The target was a bacterial carrier domain-containing protein.

Target sequence: MRWATLTSRSGDGSLTAIRLEPEAIAKALATFINATIMARGHPVQPDDDLELAGLDSMALLKILLFIEAEYGFWMPDEDLVEGNIRTARALARYVSGRRSEP

Starting nanobody (VHH), numbered sequentially along the chain: QVQLVESGGGLVQAGASLRLSCAASGSIPSDMIYVMGWYRQAPGKQRELVAAILANGALTNYADSVKGRFTISRDRAKNMVYLQMNSLKPEDTAVYYCNFFGVSRGSTEESWGQGTQVTVSS

Co-folded model of the target and the binder:
């Protein structure tokens, strides 16, 4: 019961708190990539390696603009490293941990 | 706005090497994340990406036709980007353009150089 009532999730049941969970962010990132960058022939899932899926440096810049527009923070240059940008899920965990909502 | 000046083009024979340089000048906002790269355009063809590098160096991209022969690099302190072109082929003949694409909070900036001719004779 205490585990099932997960106080953080239940207490943070607002749409804003749910939107900042890593899984929700990963889905939003994958949706954006597939709708805007990978138009056809190359759909990505949250755990797909983005470089192997064909995303280049220009695509990364578009993703950063999406993150700023949707989550209200600007990803610093020094955090643009493989561990953070390899997959949509890695990006989502990074964004969730920074939790910058205007 | 960033301005770009290319140099290092010329006429060489197949198998030779050339090194292109691109000097970026002007102010770059401190929060700007940017990519610099090289595009080329041969007569009658569309401009195509050759190589690109993220400003922090963490990500590079190459056209398949140049992988293993060309190397992009940068000197961040001097605002320089280089393209080392080895094992040149007649198919590499084109005007090579330096490109800057930067993004910051709520804005984008793109700049192009005027181009430098590379001609590879057989």
């Amino acid at each position: 019961m205490r585990w099932a009532t997960l106080t953080s999730r239940s207490g943070d049941g607002s749409l804003t708190a749910i939107r900042l969970e890593p899984e929700a962010i990963a889905k939003a990132l994958a949706t954006f990539i597939n709708a805007t960058i990978m138009a056809r022939g190359h759909p990505v899932q949250p755990d797909d390696d983005l470089e192997l899926a064909g995303l280049d440096s220009m695509a990364l810049l578009k993703i950063l603009l999406f993150i700023e527009a949707e989550y209200g923070f600007w990803m610093p240059d020094e955090d643009l490293v493989e561990g953070n940008i390899r997959t949509a899920r890695a990006l989502a965990r990074y964004v969730s941990g920074r939790r910058s909502e205007p | 706005q960033v301005q770009l000046v290319e140099s290092g083009g010329g006429l060489v024979q197949a198998g030779a090497s050339l090194r292109l340089s691109c000097a970026a000048s002007g102010s770059i906002p401190s929060d700007m994340i940017y990519v610099m790269g090289w595009y080329r355009q041969a007569p009658g063809k569309q401009r195509e990406l050759v190589a690109a590098i993220l400003a922090n160096g963490a990500l590079t991209n190459y056209a398949d036709s140049v992988k293993g022969r060309f190397t992009i690099s940068r000197d961040r302190a001097k605002n320089m980007v280089y393209l080392q072109m080895n094992s040149l082929k007649p198919e590499d003949t084109a005007v090579y353009y330096c490109n800057f694409f930067g993004v910051s909070r709520g804005s984008t900036e793109e700049s192009w150089g005027q181009g430098t001719q590379v001609t590879v004779s057989s």

All structures and binding effects described here came from computation, not from experiment.

## Trial 1: position 59

Changing L to S at position 59, in the nanobody's CDR2, greatly reduced predicted binding. The leucine had rested against target S57. With serine the complex could not be modelled reliably, so a loss of nonpolar contact was only a possible explanation. The starting design remained the parent sequence.

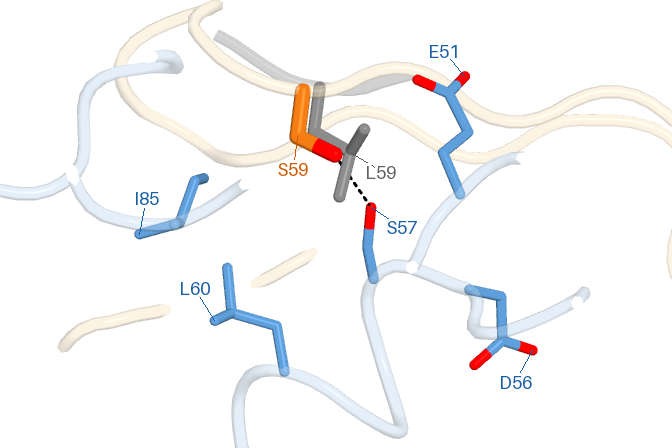
L to S at position 59 near target E51, D56, S57, L60 and I85, with the old side chain in gray, the new one in orange and target residues in blue. Only one of the repeated predictions is pictured each time, with dashes for its possible hydrogen bonds; the text counts only contacts that most of the models share.

## Trial 2: position 59

Changing L to W at position 59 improved predicted binding. Where leucine had met only target S57, tryptophan spread across E51, L55, D56, S57 and L60. Its broad ring probably buried more surface, enough to outweigh the loss of a salt bridge between binder R105 and target E68. W59 was carried into the new parent sequence.

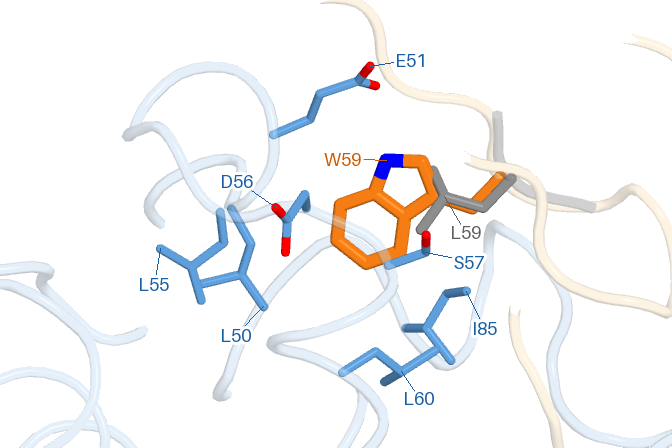
L to W at position 59, with target E51, L55, D56, S57 and L60.

## Trial 3: position 104

With S to T at position 104, in CDR3, predicted binding was essentially unchanged. Both side chains only grazed target L65 and W74, so the added methyl group apparently had little to engage. The substitution was not kept.

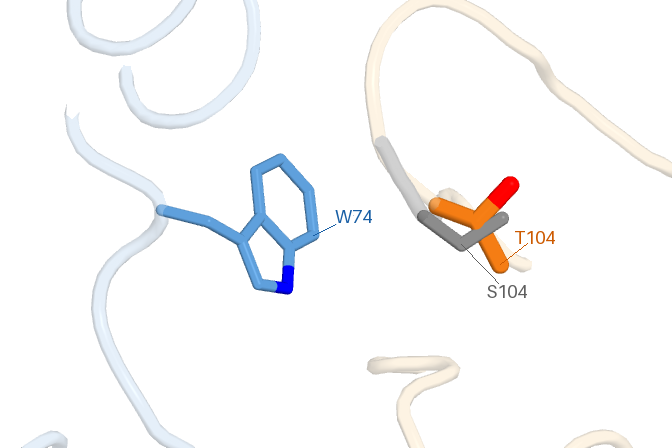
S to T at position 104, beside target W74.

## Trial 4: position 105

The CDR3 substitution R to F at position 105 was expected to reduce affinity sharply. Arginine had lain against target W74, whereas phenylalanine sat against E68. A nonpolar ring is a poor partner for a carboxylate, which may explain why new contacts elsewhere (binder L54 with target L60, binder W59 with target L50) did not compensate. The parent sequence kept R105.

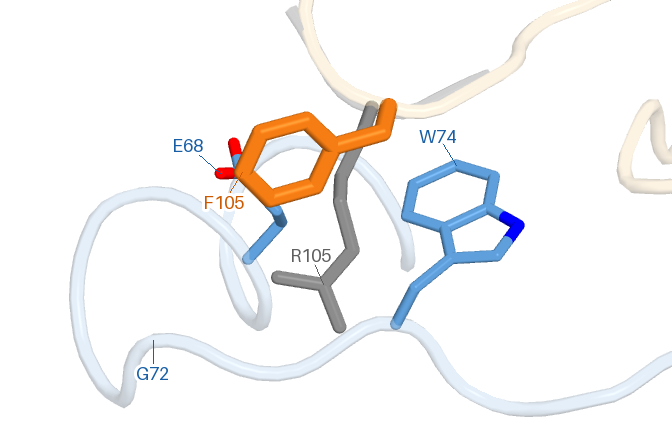
R to F at position 105, with target E68, G72 and W74.

## Trial 5: position 101

The CDR3 substitution F to Q at position 101 was expected to enhance affinity. Phenylalanine had pressed against target M58 and L61, and glutamine hardly reached either. However, binder L49 in the framework and A52 in CDR2 now met target M58, and binder L54 met target L60. Removing the bulky ring may have let the neighboring surface settle closer to the target. Q101 joined W59 in the parent sequence.

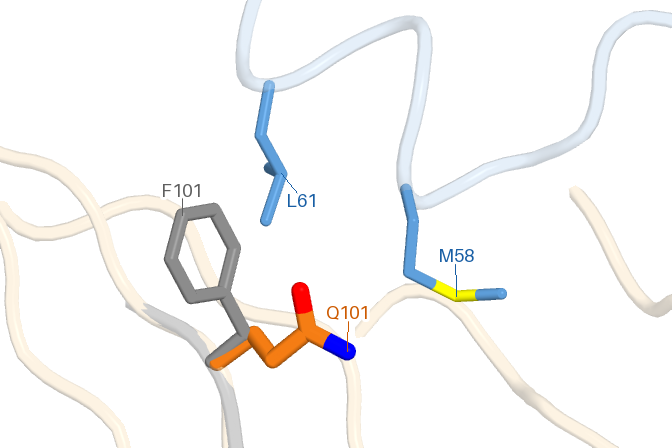
F to Q at position 101, with target M58 and L61.

## Trial 6: position 104

S to T at position 104, tried again on the updated parent sequence, left predicted binding about the same. Either residue still made only marginal contact with target L65 and W74, and serine stayed.

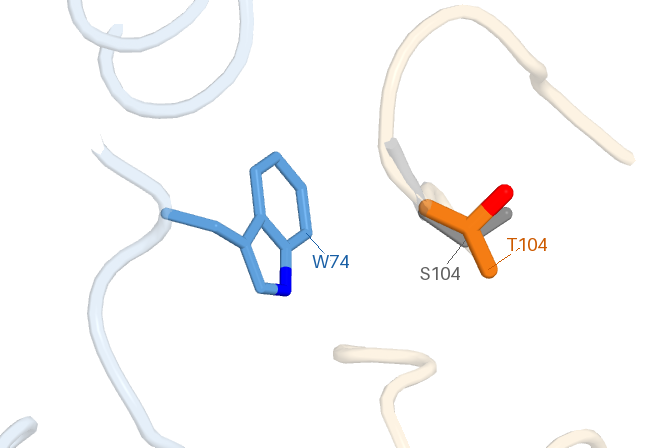
S to T at position 104, next to target W74.

## Trial 7: position 52

Changing A to F at position 52, in CDR2, reduced predicted binding. Alanine had sat against target M58, but phenylalanine met D56 and S57 instead, and binder V35 also lost its contact with M58. The ring was probably too large to preserve the close fit around that methionine. A52 was retained.

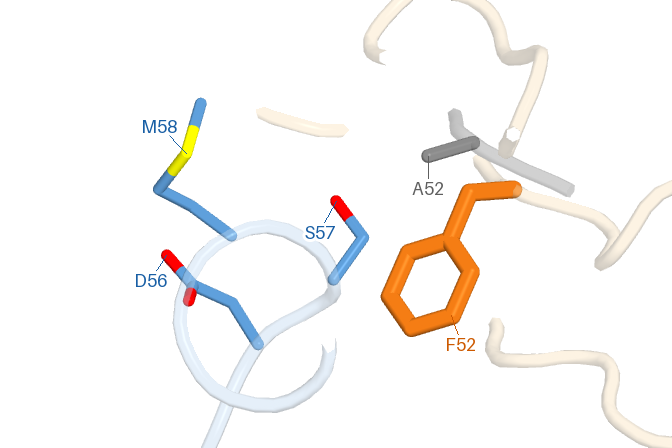
A to F at position 52, with target D56, S57 and M58.

## Trial 8: position 31

After D to E at position 31, in CDR1, predicted binding was effectively unchanged. Both residues formed a hydrogen bond to target W74 through their backbone, an interaction that a longer side chain need not disturb. The parent sequence kept D31.

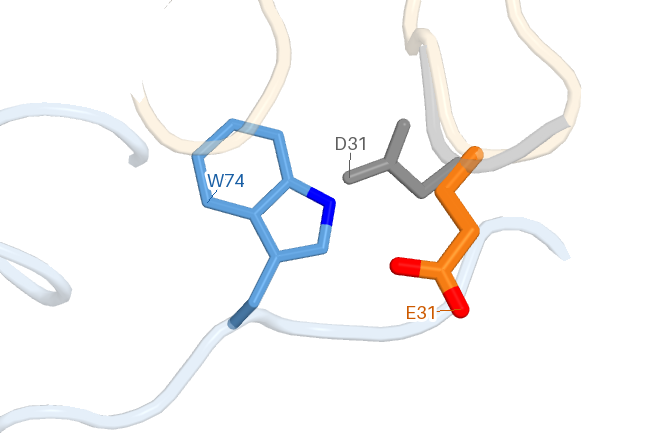
D to E at position 31, beside target W74.

## Trial 9: position 54

L to M at position 54, in CDR2, strongly reduced predicted binding. Methionine touched target L60 just as leucine had, although binder L49 lost contact with target M58. The contacts did not fully explain so large an effect. Branched leucine may have held the local fit better than the more flexible methionine, which was discarded.

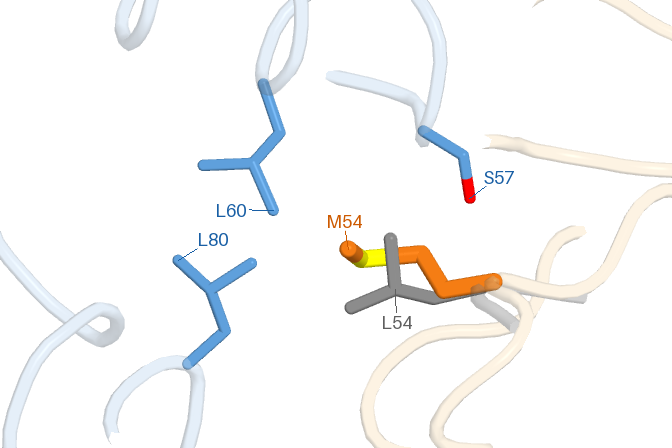
L to M at position 54, with target S57, L60 and L80.

## Trial 10: position 59

Changing W to L at position 59 was expected to reduce affinity substantially. Tryptophan had covered target E51, L55, D56, S57, L60 and I85, while leucine reached only S57. A new contact between binder L54 and target L80 did not make up the difference. This reversal supported the idea that broad coverage mattered here, and W59 stayed.

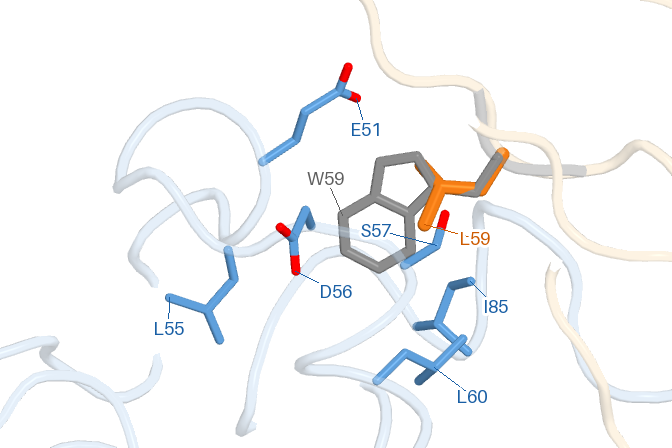
W to L at position 59, with target E51, L55, D56, S57, L60 and I85.

## Trial 11: position 31

D to N at position 31 made no appreciable difference to predicted binding. Asparagine only brushed target W74, without the backbone hydrogen bond that aspartate had made. Neither that bond nor the negative charge therefore seemed important. The substitution was not carried forward.

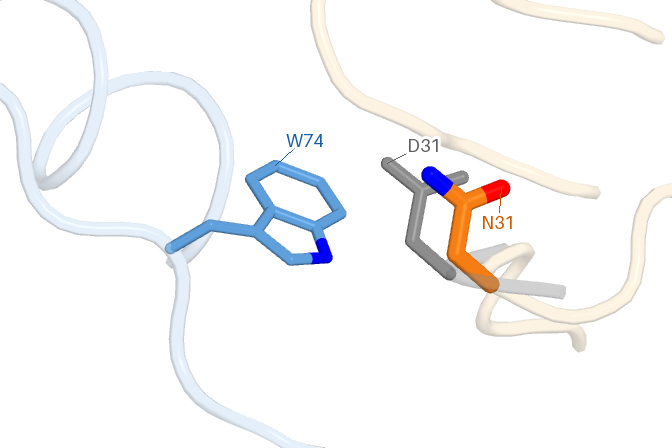
D to N at position 31, beside target W74.

## Trial 12: position 103

With V to G at position 103, in CDR3, predicted binding was greatly reduced. Valine had nestled against the hydrophobic target residues L61, L65 and W74, whereas glycine scarcely reached L61 and W74. Binder L49 and A52 also lost target M58, and binder W59 lost target D56.

New contacts from binder L54 to target L80 and from binder T108 to target L65 did not compensate. Removing the side chain probably left the hydrophobic patch poorly filled, and the parent sequence kept valine.

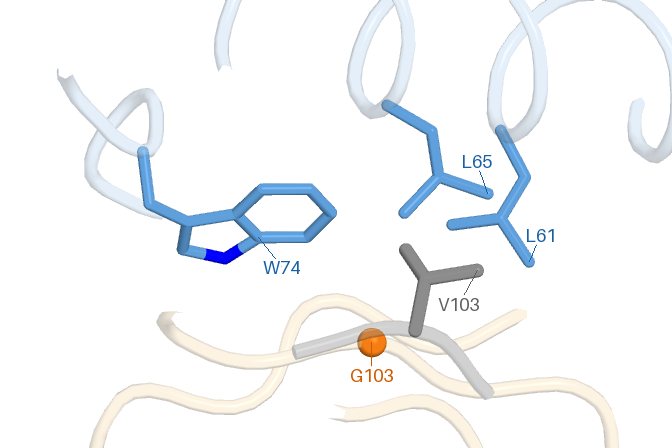
V to G at position 103, with target L61, L65 and W74.

## Trial 13: position 103

V to Q at position 103 was expected to reduce affinity markedly. Glutamine kept valine's contacts with target L65 and W74 but not L61, and binder L49 and A52 again parted from target M58. A longer, polar side chain seemed a poor match for this nonpolar surface, and it was not kept.

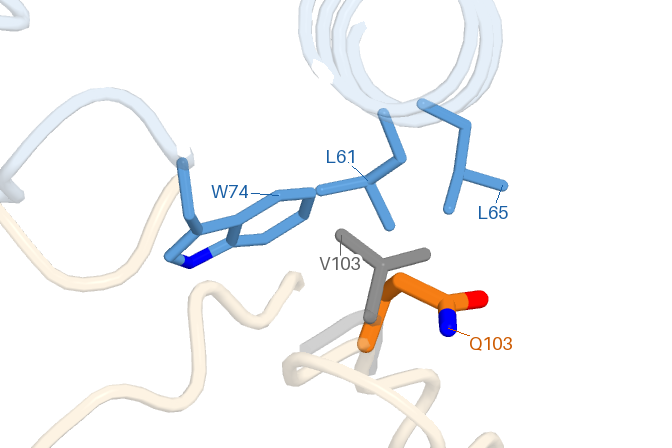
V to Q at position 103, with target L61, L65 and W74.

## Trial 14: position 56

Changing N to S at position 56, in CDR2, reduced predicted binding by a wide margin. Asparagine had formed hydrogen bonds to the backbone of target D77 and L80. Serine made little contact with either, probably because it was too short. Binder W59 gained target L50, but binder L49 and A52 lost target M58. N56 remained in place.

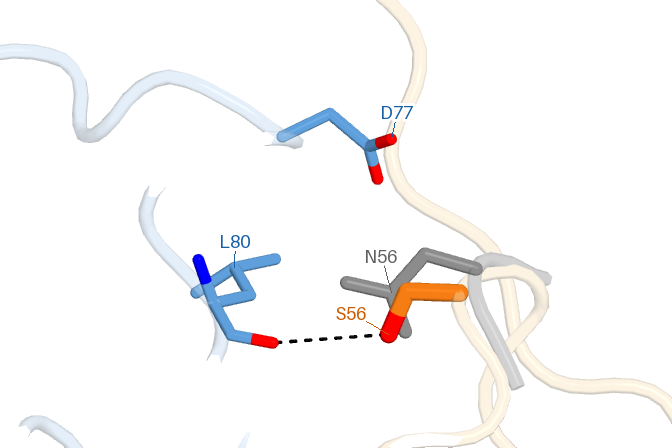
N to S at position 56, with target D77 and L80.

## Trial 15: position 33

I to V at position 33, in CDR1, left predicted binding roughly unchanged. Valine gave up isoleucine's contact with target D77 but preserved those with L61, L64, W74 and L80, suggesting that the hydrophobic contacts mattered most. The parent sequence retained I33.

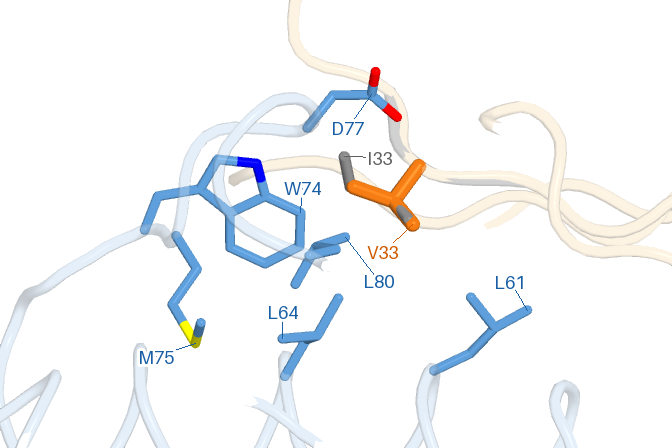
I to V at position 33, with target L61, L64, W74, D77 and L80.

## Trial 16: position 103

After V to W at position 103, predicted binding was severely reduced. No reliable bound arrangement emerged to compare with valine's contacts at target L61, L65 and W74. Tryptophan may simply have been too large, which together with the glycine and glutamine results suggested a need for a compact hydrophobic residue. V103 stayed.

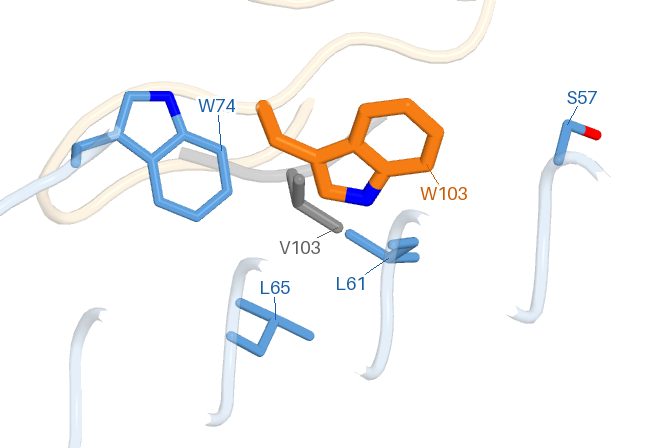
V to W at position 103, with target S57, L61, L65 and W74.

## Trial 17: position 33

The substitution I to W at position 33 was expected to reduce affinity greatly. Tryptophan kept target L64 and W74, added L65 and M75, and formed a hydrogen bond to the M75 backbone. However, it lost isoleucine's contacts with target L61, D77 and L80, while binder L49 and A52 lost target M58. The large ring probably shifted the fit across the interface, and it was not adopted.

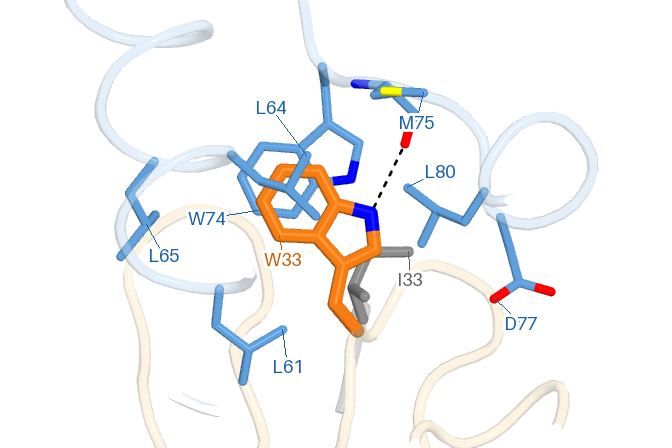
I to W at position 33, with target L61, L64, L65, W74, M75, D77 and L80.

## What the predictions favored

The best design was the parent sequence established in trial 5, carrying L to W at position 59 and F to Q at position 101. Its predicted binding was greatly improved over the start, and its interface was modelled with confidence.

Final sequence: QVQLVESGGGLVQAGASLRLSCAASGSIPSDMIYVMGWYRQAPGKQRELVAAILANGAWTNYADSVKGRFTISRDRAKNMVYLQMNSLKPEDTAVYYCNFQGVSRGSTEESWGQGTQVTVSS

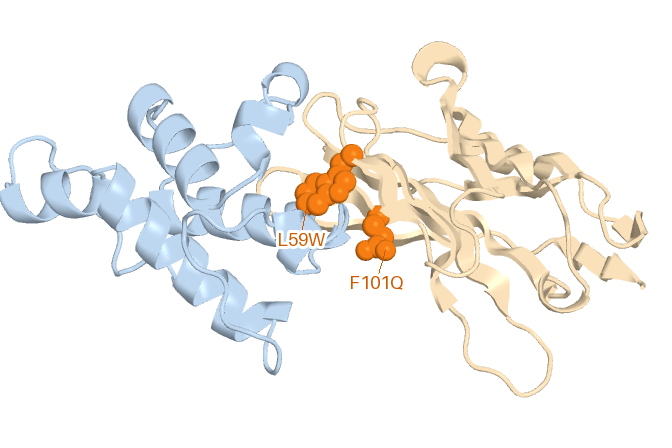
The whole final complex, with the target in pale blue, the binder in pale orange and the substituted side chains W59 and Q101 as orange spheres.

The predictions favored matching side-chain size to each part of the target. A broad aromatic residue suited binder position 59, where tryptophan covered target E51, L55, D56, S57, L60 and I85. Compact, branched hydrophobic residues suited the patch around target L61 and W74: isoleucine or valine at binder position 33, and valine at 103. Near target M58, glutamine was preferred to phenylalanine at binder position 101, and binder V35, L49 and the small A52 supplied the close contacts. Leucine was preferred to methionine at binder position 54, against target L60.

Among the polar positions, the predictions favored asparagine at binder position 56, bonding to the backbone of target D77 and L80. They also favored arginine at 105, which in the final model lay against target W74 and formed a salt bridge with E68. Binder N61 hydrogen-bonded to target S57 and binder R76 paired with target D77, but neither was varied. Binder positions 31 and 104 tolerated conservative substitutions without benefit.

The predictions argued against large aromatic residues at binder positions 33, 52, 103 and 105, against shrinking the side chains at 56, 59 or 103, and against a polar residue such as glutamine at 103. Several unfavorable substitutions gained contacts in one place while losing them around target M58, so a new contact was best judged by what happened across the whole interface.